Mutating a nanobody against a bacterial CoA-binding domain-containing protein

The starting design was a 126-residue nanobody that could not be placed with confidence on its target, a bacterial CoA-binding domain-containing protein. Every structure and outcome here was predicted by computer, and none was measured.

Target sequence: MKEYTLVMGASENVQRYSNMAVRKLLNYNHKVKAFGNREGEINSVAITKDLIPYTDIDTITLYLNPTNQKPFYDYILGLNPRRVIFNPGTENRELQGKLKNAGIEYEEACTLVLLSINKY

Starting nanobody: QVQLVESGGGLVQAGDSLRLSCAASGRTDDINVMAWFRQAPGKEREFVAAIDWSFKMTYYADSVRGRFTISKDNAKNTVNLRMNSLKSEDTAIYYCAAEDEDSEGNGDGVNDLNYWGQGTQVTVSS

Structure prediction before any mutation:
Amino acid sequence: MKEYTLVMGASENVQRYSNMAVRKLLNYNHKVKAFGNREGEINSVAITKDLIPYTDIDTITLYLNPTNQKPFYDYILGLNPRRVIFNPGTENRELQGKLKNAGIEYEEACTLVLLSINKY
Amino acid sequence: QVQLVESGGGLVQAGDSLRLSCAASGRTDDINVMAWFRQAPGKEREFVAAIDWSFKMTYYADSVRGRFTISKDNAKNTVNLRMNSLKSEDTAIYYCAAEDEDSEGNGDGVNDLNYWGQGTQVTVSS
């Protein structure tokens, strides 16, 4: 069963939207994995720099700009999530095309708003 | 504290249009999201539409997509809900709600909107 949300672009900086997303997802009782460019921790969720081949990711929520997404296309596709969320500033038609070809859903939305309105 | 006041409700016939407004007052500079919810008699309150304050992204329930349009007036801290092609199923009390940037959720897995208006009745007769 795929249950986890993977936050890509996670940061320990509490003023970053990715940090807020990890904390809010946990407050809404979602299971969270975090990936970023510096190891760390947010409310007991470890931030890893490693491309771990998870098998249980339902949702990937992106906090990486399109340029910084490029190294991870194969990783994202290989995780085979049900959906990928492109937060504001992360919209990427190239990756969206690859997701469509792979049958992976995607949407352009703010994860924090989706949680607030109960549409996550 | 933020105060929300809805206006524009009323009785209309199916197929008609109606515009609701929600004016925010008080400490409005921290608002992140404004949204409309509705509650029909005997039903749970349900999401209708939302607008992100900073990025102006809009969100709609499937039942209203294509018929309702949410917008904000940047100068007035006001959001509007234009409701076209109304159906009897749209009959409900419509509530304006808002989230400020200090909200972290209440931990029960429901919505995180912490300011609510008193509601305005929309009745759609066939």
């Amino acid at each position: 069963m795929k249950e986890y949300t993977l936050v890509m672009g996670a940061s320990e900086n509490v003023q970053r939207y990715s940090n807020m997303a990890v904390r809010k997802l946990l407050n809404y009782n979602h299971k969270v994995k975090a990936f970023g460019n510096r190891e760390g921790e947010i409310n007991s969720v470890a931030i890893t720099k490693d491309l771990i081949p998870y098998t249980d990711i339902d949702t990937i929520t992106l906090y990486l700009n399109p340029t910084n997404q490029k190294p991870f296309y194969d990783y994202i596709l290989g995780l085979n999530p049900r959906r990928v969320i492109f937060n504001p500033g992360t919209e990427n038609r190239e990756l969206q095309g690859k997701l469509k070809n792979a049958g992976i859903e995607y949407e352009e939305a703010c994860t924090l708003v989706l949680l607030s309105i109960n549409k996550y | 504290q933020v105060q929300l006041v809805e206006s524009g409700g009323g009785l209309v016939q199916a197929g008609d249009s109606l515009r609701l407004s929600c004016a925010a007052s008080g400490r409005t500079d921290d608002i992140n999201v404004m949204a409309w919810f509705r509650q029909a008699p005997g039903k749970e309150r349900e999401f209708v539409a939302a607008i992100d304050w900073s990025f102006k992204m809009t969100y709609y329930a499937d039942s209203v997509r294509g018929r309702f349009t949410i917008s904000k007036d940047n100068a007035k801290n006001t959001v509007n809900l234009r409701m076209n092609s109304l159906k009897s199923e749209d009959t409900a009390i419509y509530y304006c709600a808002a989230e400020d940037e200090d909200s972290e959720g209440n931990g029960d897995g429901v919505n995180d909107l912490n300011y609510w208006g008193q509601g305005t009745q929309v009745t759609v007769s066939s």

Residues are numbered sequentially along each chain, not by an antibody scheme, and belong to the nanobody unless marked as the target's. Each step mutated the incumbent, the best design so far, within its binding loops, CDR1, CDR2 and CDR3.

Step 1 made V33Q/Y59F/D112M, one mutation in each loop, at residues with no assignable contacts. If these mutations were made, binding would probably be compromised, so the start was kept. The variant also lacked a reliable pose, leaving no structural explanation.

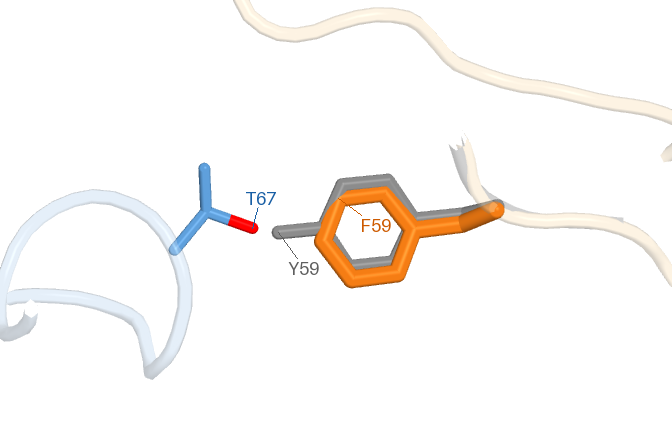
Y59F near target T67, with the old binder laid onto the new pose; in close-ups the old side chain is gray, the new one orange and target residues blue. These views use one predicted model apiece and draw its polar contacts as dashes; only those that persist from model to model count as bonds in the text.

Step 2 tried D52S/V110Y, in CDR2 and CDR3 of the same unplaced design. The predicted interaction suffered, and the pair was dropped. Removing a charge and adding a ring had left the placement uncertain.

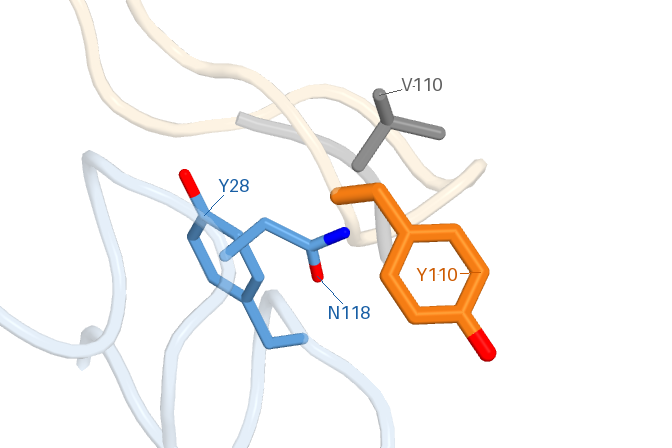
V110Y with target Y28 and N118.

Step 3, F55V/Y59Q, replaced two CDR2 aromatics whose partners were unknown. It rendered the modelled binder less sticky and was discarded. Again there was no trustworthy pose to interpret.

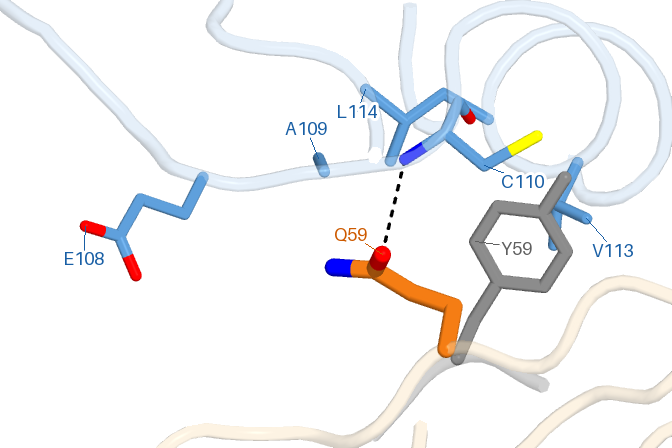
Y59Q with target E108, A109, C110, V113 and L114, the old binder overlaid.

Step 4, F55I/G109P, changed CDR2 and CDR3, still without defined contacts. Predicted affinity fell, and the start remained the incumbent. Proline restricts a backbone, but with the pose unresolved its role could not be judged.

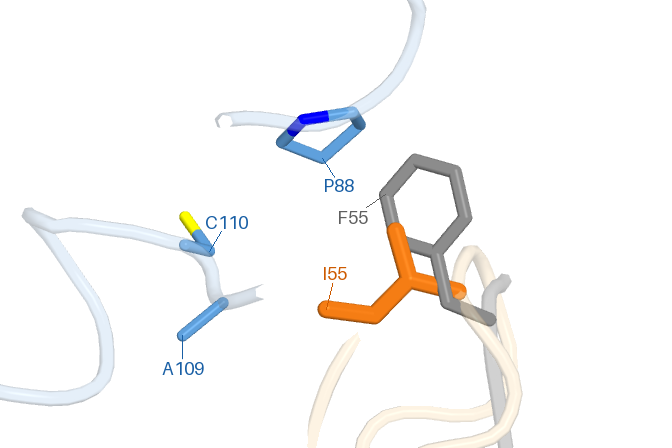
F55I with target P88, A109 and C110, the old binder overlaid.

Step 5, V110G/D112G, removed two CDR3 side chains with no established partners. This form was predicted to grip more tightly and became the incumbent. A credible pose emerged, in which G110 grazed target Y28 and the G112 backbone hydrogen bonded to that tyrosine. Glycine may have let the loop bend closer to the target helix, though neither mutation was tested alone.

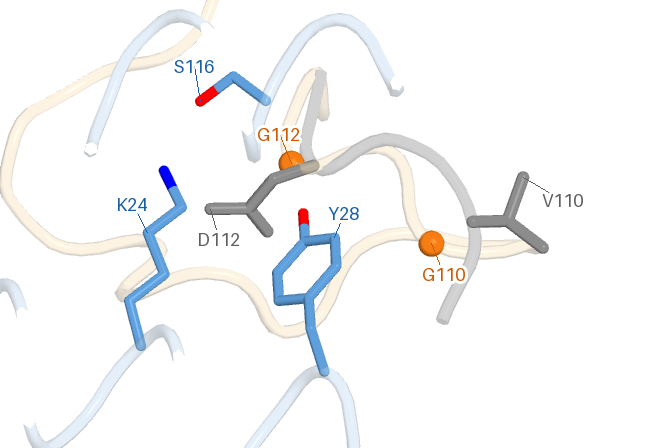
D112G and V110G with target K24, Y28 and S116.

Step 6 made W53F/S54I/N111T. In CDR2, W53 had no consistent contact and S54 brushed target Y17, while N111 in CDR3 skimmed target Y28, S116, I117 and N118. With these mutations, binding would probably be improved, and they were carried forward. F53 and I54 behaved like their predecessors, but the T111 backbone formed a hydrogen bond to target Y28. Firmer anchoring of CDR3 was a plausible reason, although the CDR2 mutations may also have contributed.

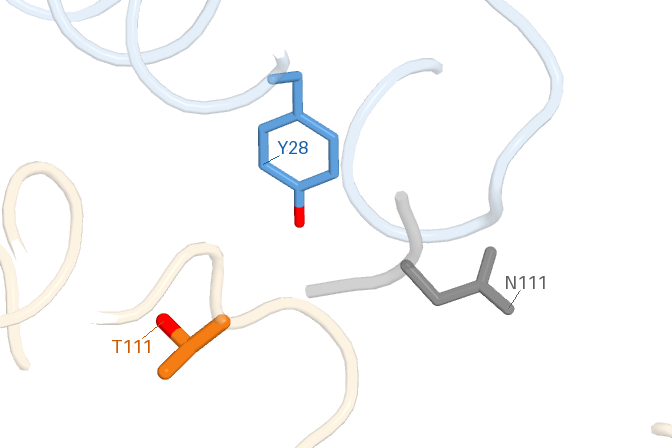
N111T with target Y28, the old binder overlaid.

Step 7 made V33L/E101I/E104Q. V33 in CDR1 had lightly touched target V113 and I117, and neither CDR3 glutamate had a steady partner. The predicted interaction benefited greatly, giving a new incumbent. L33 packed against target V113, while I101 met target L112 and V113 and hydrogen bonded through its backbone to target K24. Q104 lay against target R23 and N27, hydrogen bonding to the target K24 backbone and, through its own backbone, to target N27.

Elsewhere, F55 gained packing with target C110 and D102 with target M20, while A50 left target I117 and M57 left target A109. Carboxylates are costly to bury, so two neutral replacements and a longer side chain at 33 probably suited this partly hydrophobic surface. The credit belonged to the set.

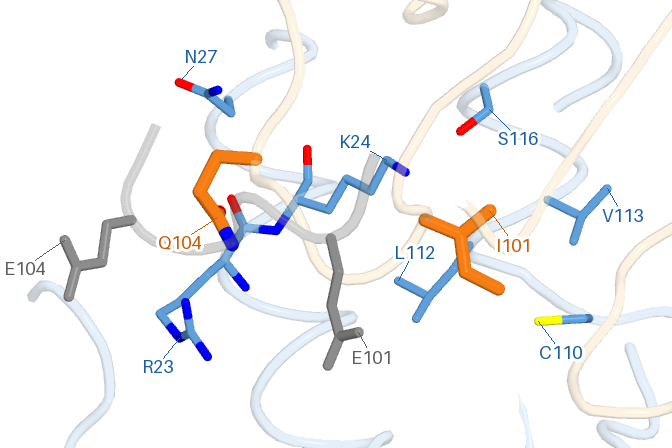
E104Q and E101I with target R23, K24, N27, L112 and V113, the old binder overlaid.

Step 8 tried I31V/G105Y/L113F. I31 in CDR1 had no lasting contact; in CDR3, G105 grazed target N27 and Y28, and L113 rested on target I117. The modelled binder came out about as sticky as before, so the incumbent stayed. V31 remained free, but in a shifted pose Y105 reached target Q15 and F113 covered target S116 and I117. I101 lost its hold on target K24, L112 and V113, perhaps cancelling those gains.

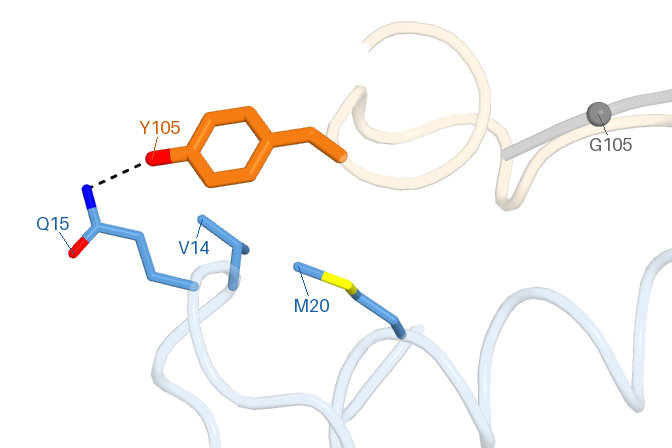
G105Y with target V14, Q15 and M20, the old binder overlaid.

Step 9 made N32D/K56R/N106L, one mutation per loop. Of the old residues, only N106 made even light contact, with target Y28. Predicted affinity fell relative to the incumbent, which was retained. D32 and R56 found no partners, and L106 brushed target N27. The cost may have been indirect, since I101 lost target K24 and V113 and Q104 lost target R23.

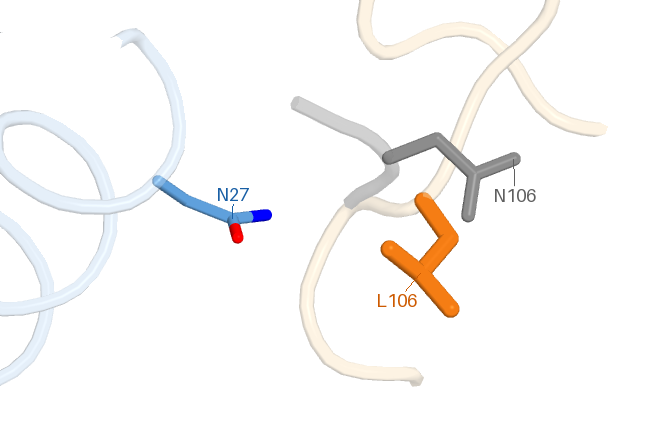
N106L with target N27, the old binder overlaid.

Step 10 combined I31V/N106L, again replacing the unengaged I31 and the asparagine beside target Y28. This form was expected to grip less tightly and was set aside. V31 stayed free and L106 grazed target N27, while F55 lost target C110 and I101 lost target K24 and L112. The repetition suggested that leucine at 106 disturbed CDR3, without isolating it.

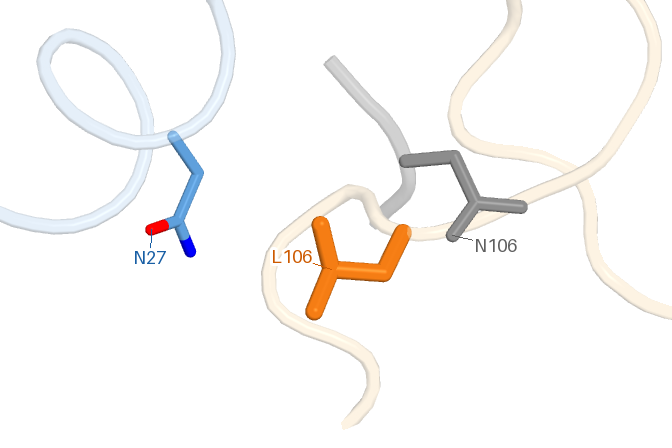
N106L with target N27.

Step 11 made D102N/T111S/G112A in CDR3. D102 had packed against target M20, and T111 had skimmed target Y28, S116 and N118. The G112 backbone had hydrogen bonded to target Y28 and to the target S116 backbone. Were these mutations made, binding would probably weaken, so none was kept. N102 disengaged, S111 only brushed target S116, and A112 packed against target Y28 without either hydrogen bond. F55 and I101 lost the same contacts as in step 10. Even a methyl group at 112 may have obstructed the backbone's approach, though the lost charge at 102 could also have mattered.

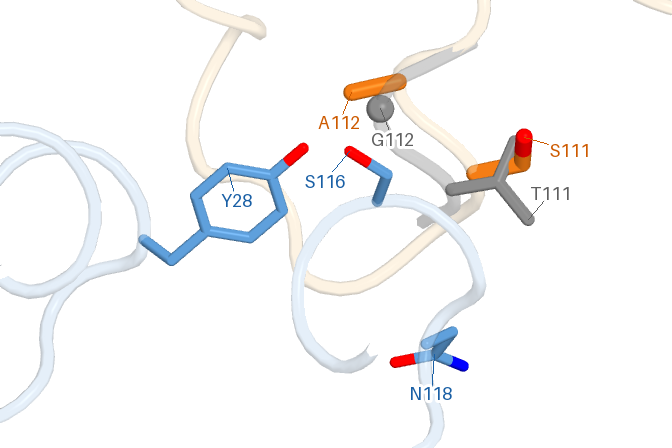
G112A and T111S with target Y28, S116 and N118.

Step 12 tried S103R/G107A in CDR3, where S103 had grazed target K24 and G107 had no regular partner. The computed interaction benefited, and this variant became the incumbent. R103 merely skimmed target V14, Q15, Y17 and M20, and A107 stayed free. The pose shifted, however, bringing M57 against target P88, I101 against target M20, and D102 into a salt bridge with target R23. These gains apparently outweighed F55 losing target C110 and I101 losing target K24 and L112.

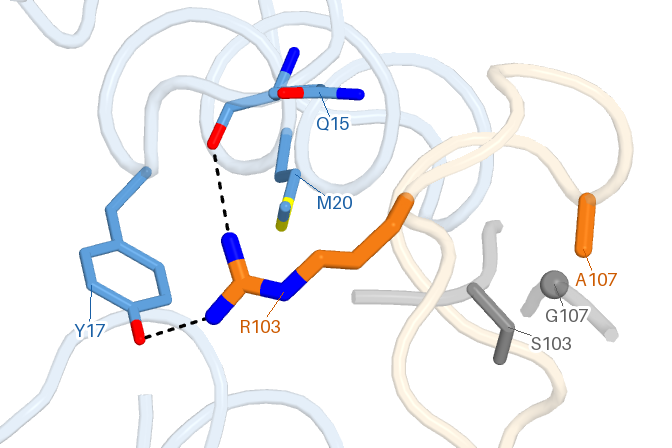
S103R and G107A with target Q15, Y17 and M20, the old binder overlaid.

Step 13 made R103S/G105Y/N106L. R103 had the light contacts just described, G105 now brushed target V14 and R23, and N106 was unengaged. The mutations rendered the modelled binder less sticky and were dropped. S103 and Y105 had no stable contacts, L106 packed against target M20, and the L106 and A107 backbones hydrogen bonded to target R23. This seemingly failed to repay the loss of the D102 salt bridge, I101's packing with target M20, and a hydrogen bond between the backbones of D108 and target K24.

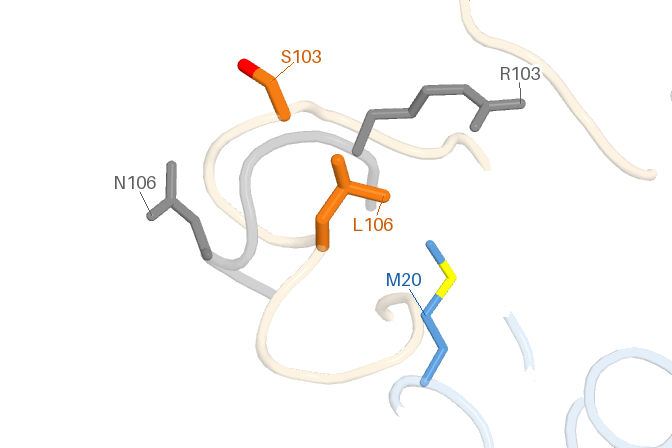
N106L and R103S with target M20, the old binder overlaid.

Step 14 made F55V/R103T/G105L. F55 had lain against target Y17 and P88, while R103 and G105 had their same glancing contacts. Predicted affinity fell sharply, and the incumbent stood. In a shifted pose, V55 kept only target P88, T103 disengaged, L105 met target M20, and the G112 backbone bonded to target Y28. M57 lost target P88, I101 lost target M20, and the D102 salt bridge broke. Disrupting two loops together may have explained the size of the drop.

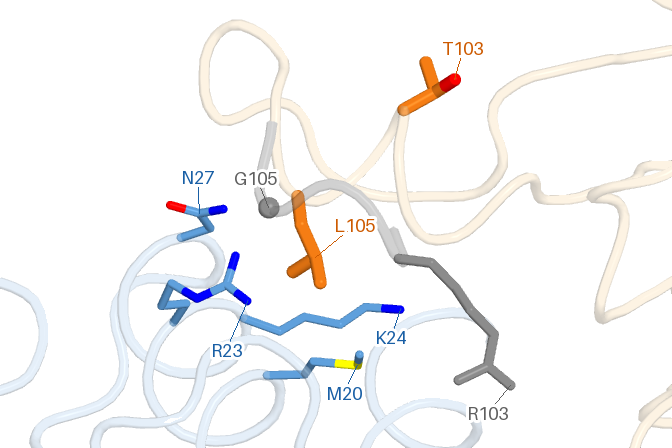
G105L and R103T with target M20, R23, K24 and N27, the old binder overlaid.

Step 15 tried G105V/L113I, with G105 grazing target V14 and R23 and L113 resting on target S116. This form was predicted to grip less tightly and was not kept. V105 packed against target M20 and made a backbone hydrogen bond to target R23, while I113 only brushed target S116. As the pose moved, M57, A107 and T111 gained contacts with target A109, N27 and Y28 respectively, but I54 left target Y17. Once again I101 and D102 lost target M20 and R23, suggesting an unfavorable exchange of partners.

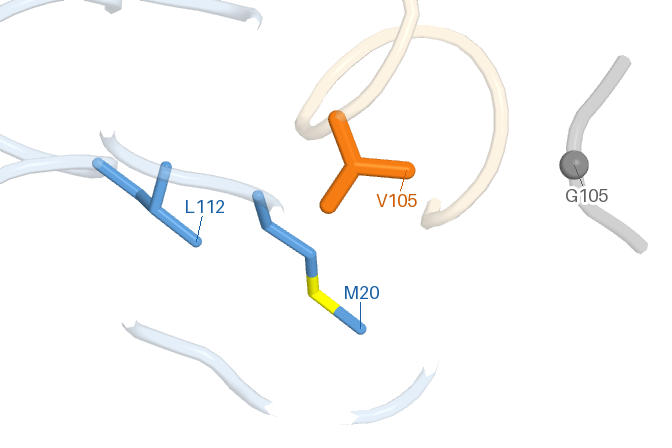
G105V with target M20 and L112, the old binder overlaid.

Step 16 made I54V/Y59F/D108Y. I54 had packed against target Y17. Y59 had covered target A109, V113, L114 and I117 and hydrogen bonded to the target C110 backbone. D108 had rested on target N27, with its backbone bonded to that of target K24. With these mutations, binding would probably be compromised, and the incumbent stayed. V54 only grazed target Y17, and F59 and Y108 kept the packing but lost the hydrogen bonds, although M57 gained target A109. Phenylalanine lacks tyrosine's hydroxyl and valine is shorter than isoleucine, so several small losses may have added up.

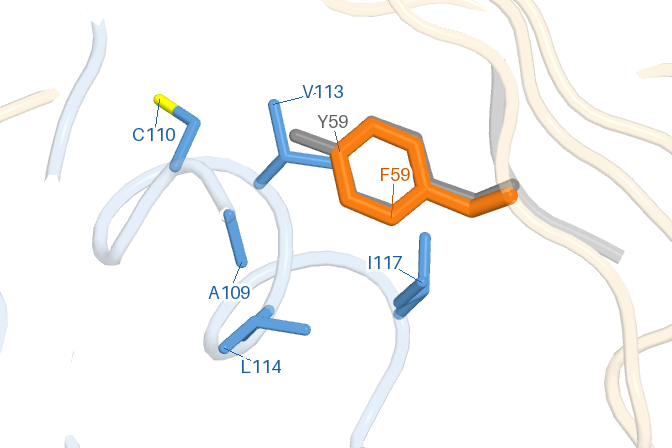
Y59F with target A109, C110, V113, L114 and I117.

The best design overall came from step 12 and was predicted to bind far better than the start, with a confidently modelled interface. It carried V33L/W53F/S54I/E101I/S103R/E104Q/G107A/V110G/N111T/D112G.

Final nanobody: QVQLVESGGGLVQAGDSLRLSCAASGRTDDINLMAWFRQAPGKEREFVAAIDFIFKMTYYADSVRGRFTISKDNAKNTVNLRMNSLKSEDTAIYYCAAEDIDRQGNADGGTGLNYWGQGTQVTVSS

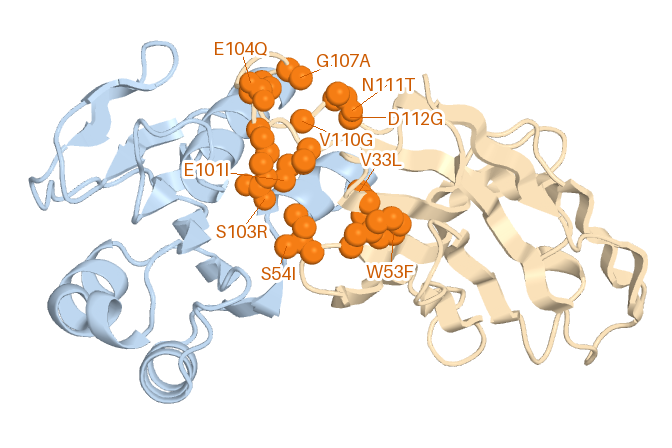
The whole final complex, with the target pale blue, the binder pale orange and side chains that differ from the start as orange spheres.

The predictions favored hydrophobic cover over two areas of the target. L33, Y59 and framework F47 together covered target A109, V113, L114, I117 and K119, with L113 nearby on target S116. I54, F55, M57 and I101 covered target Y17, M20 and P88. Polar anchors completed the interface: acidic E99 and D102 paired with target K24 and R23, E99 also hydrogen bonded to target S116, and the Y59 hydroxyl and D108 backbone bonded to the target's backbone. Glycines at 110 and 112 accompanied the first reliable pose.

Because mutations came in groups, the cautions remained inferences. The predictions favored keeping phenylalanine at 55 and tyrosine at 59, avoiding leucine at 106, and leaving glycine at 105, where no variant with a larger residue came out ahead. They repeatedly disfavored new contacts that cost the packing of I101 against target M20 and the salt bridge from D102 to target R23.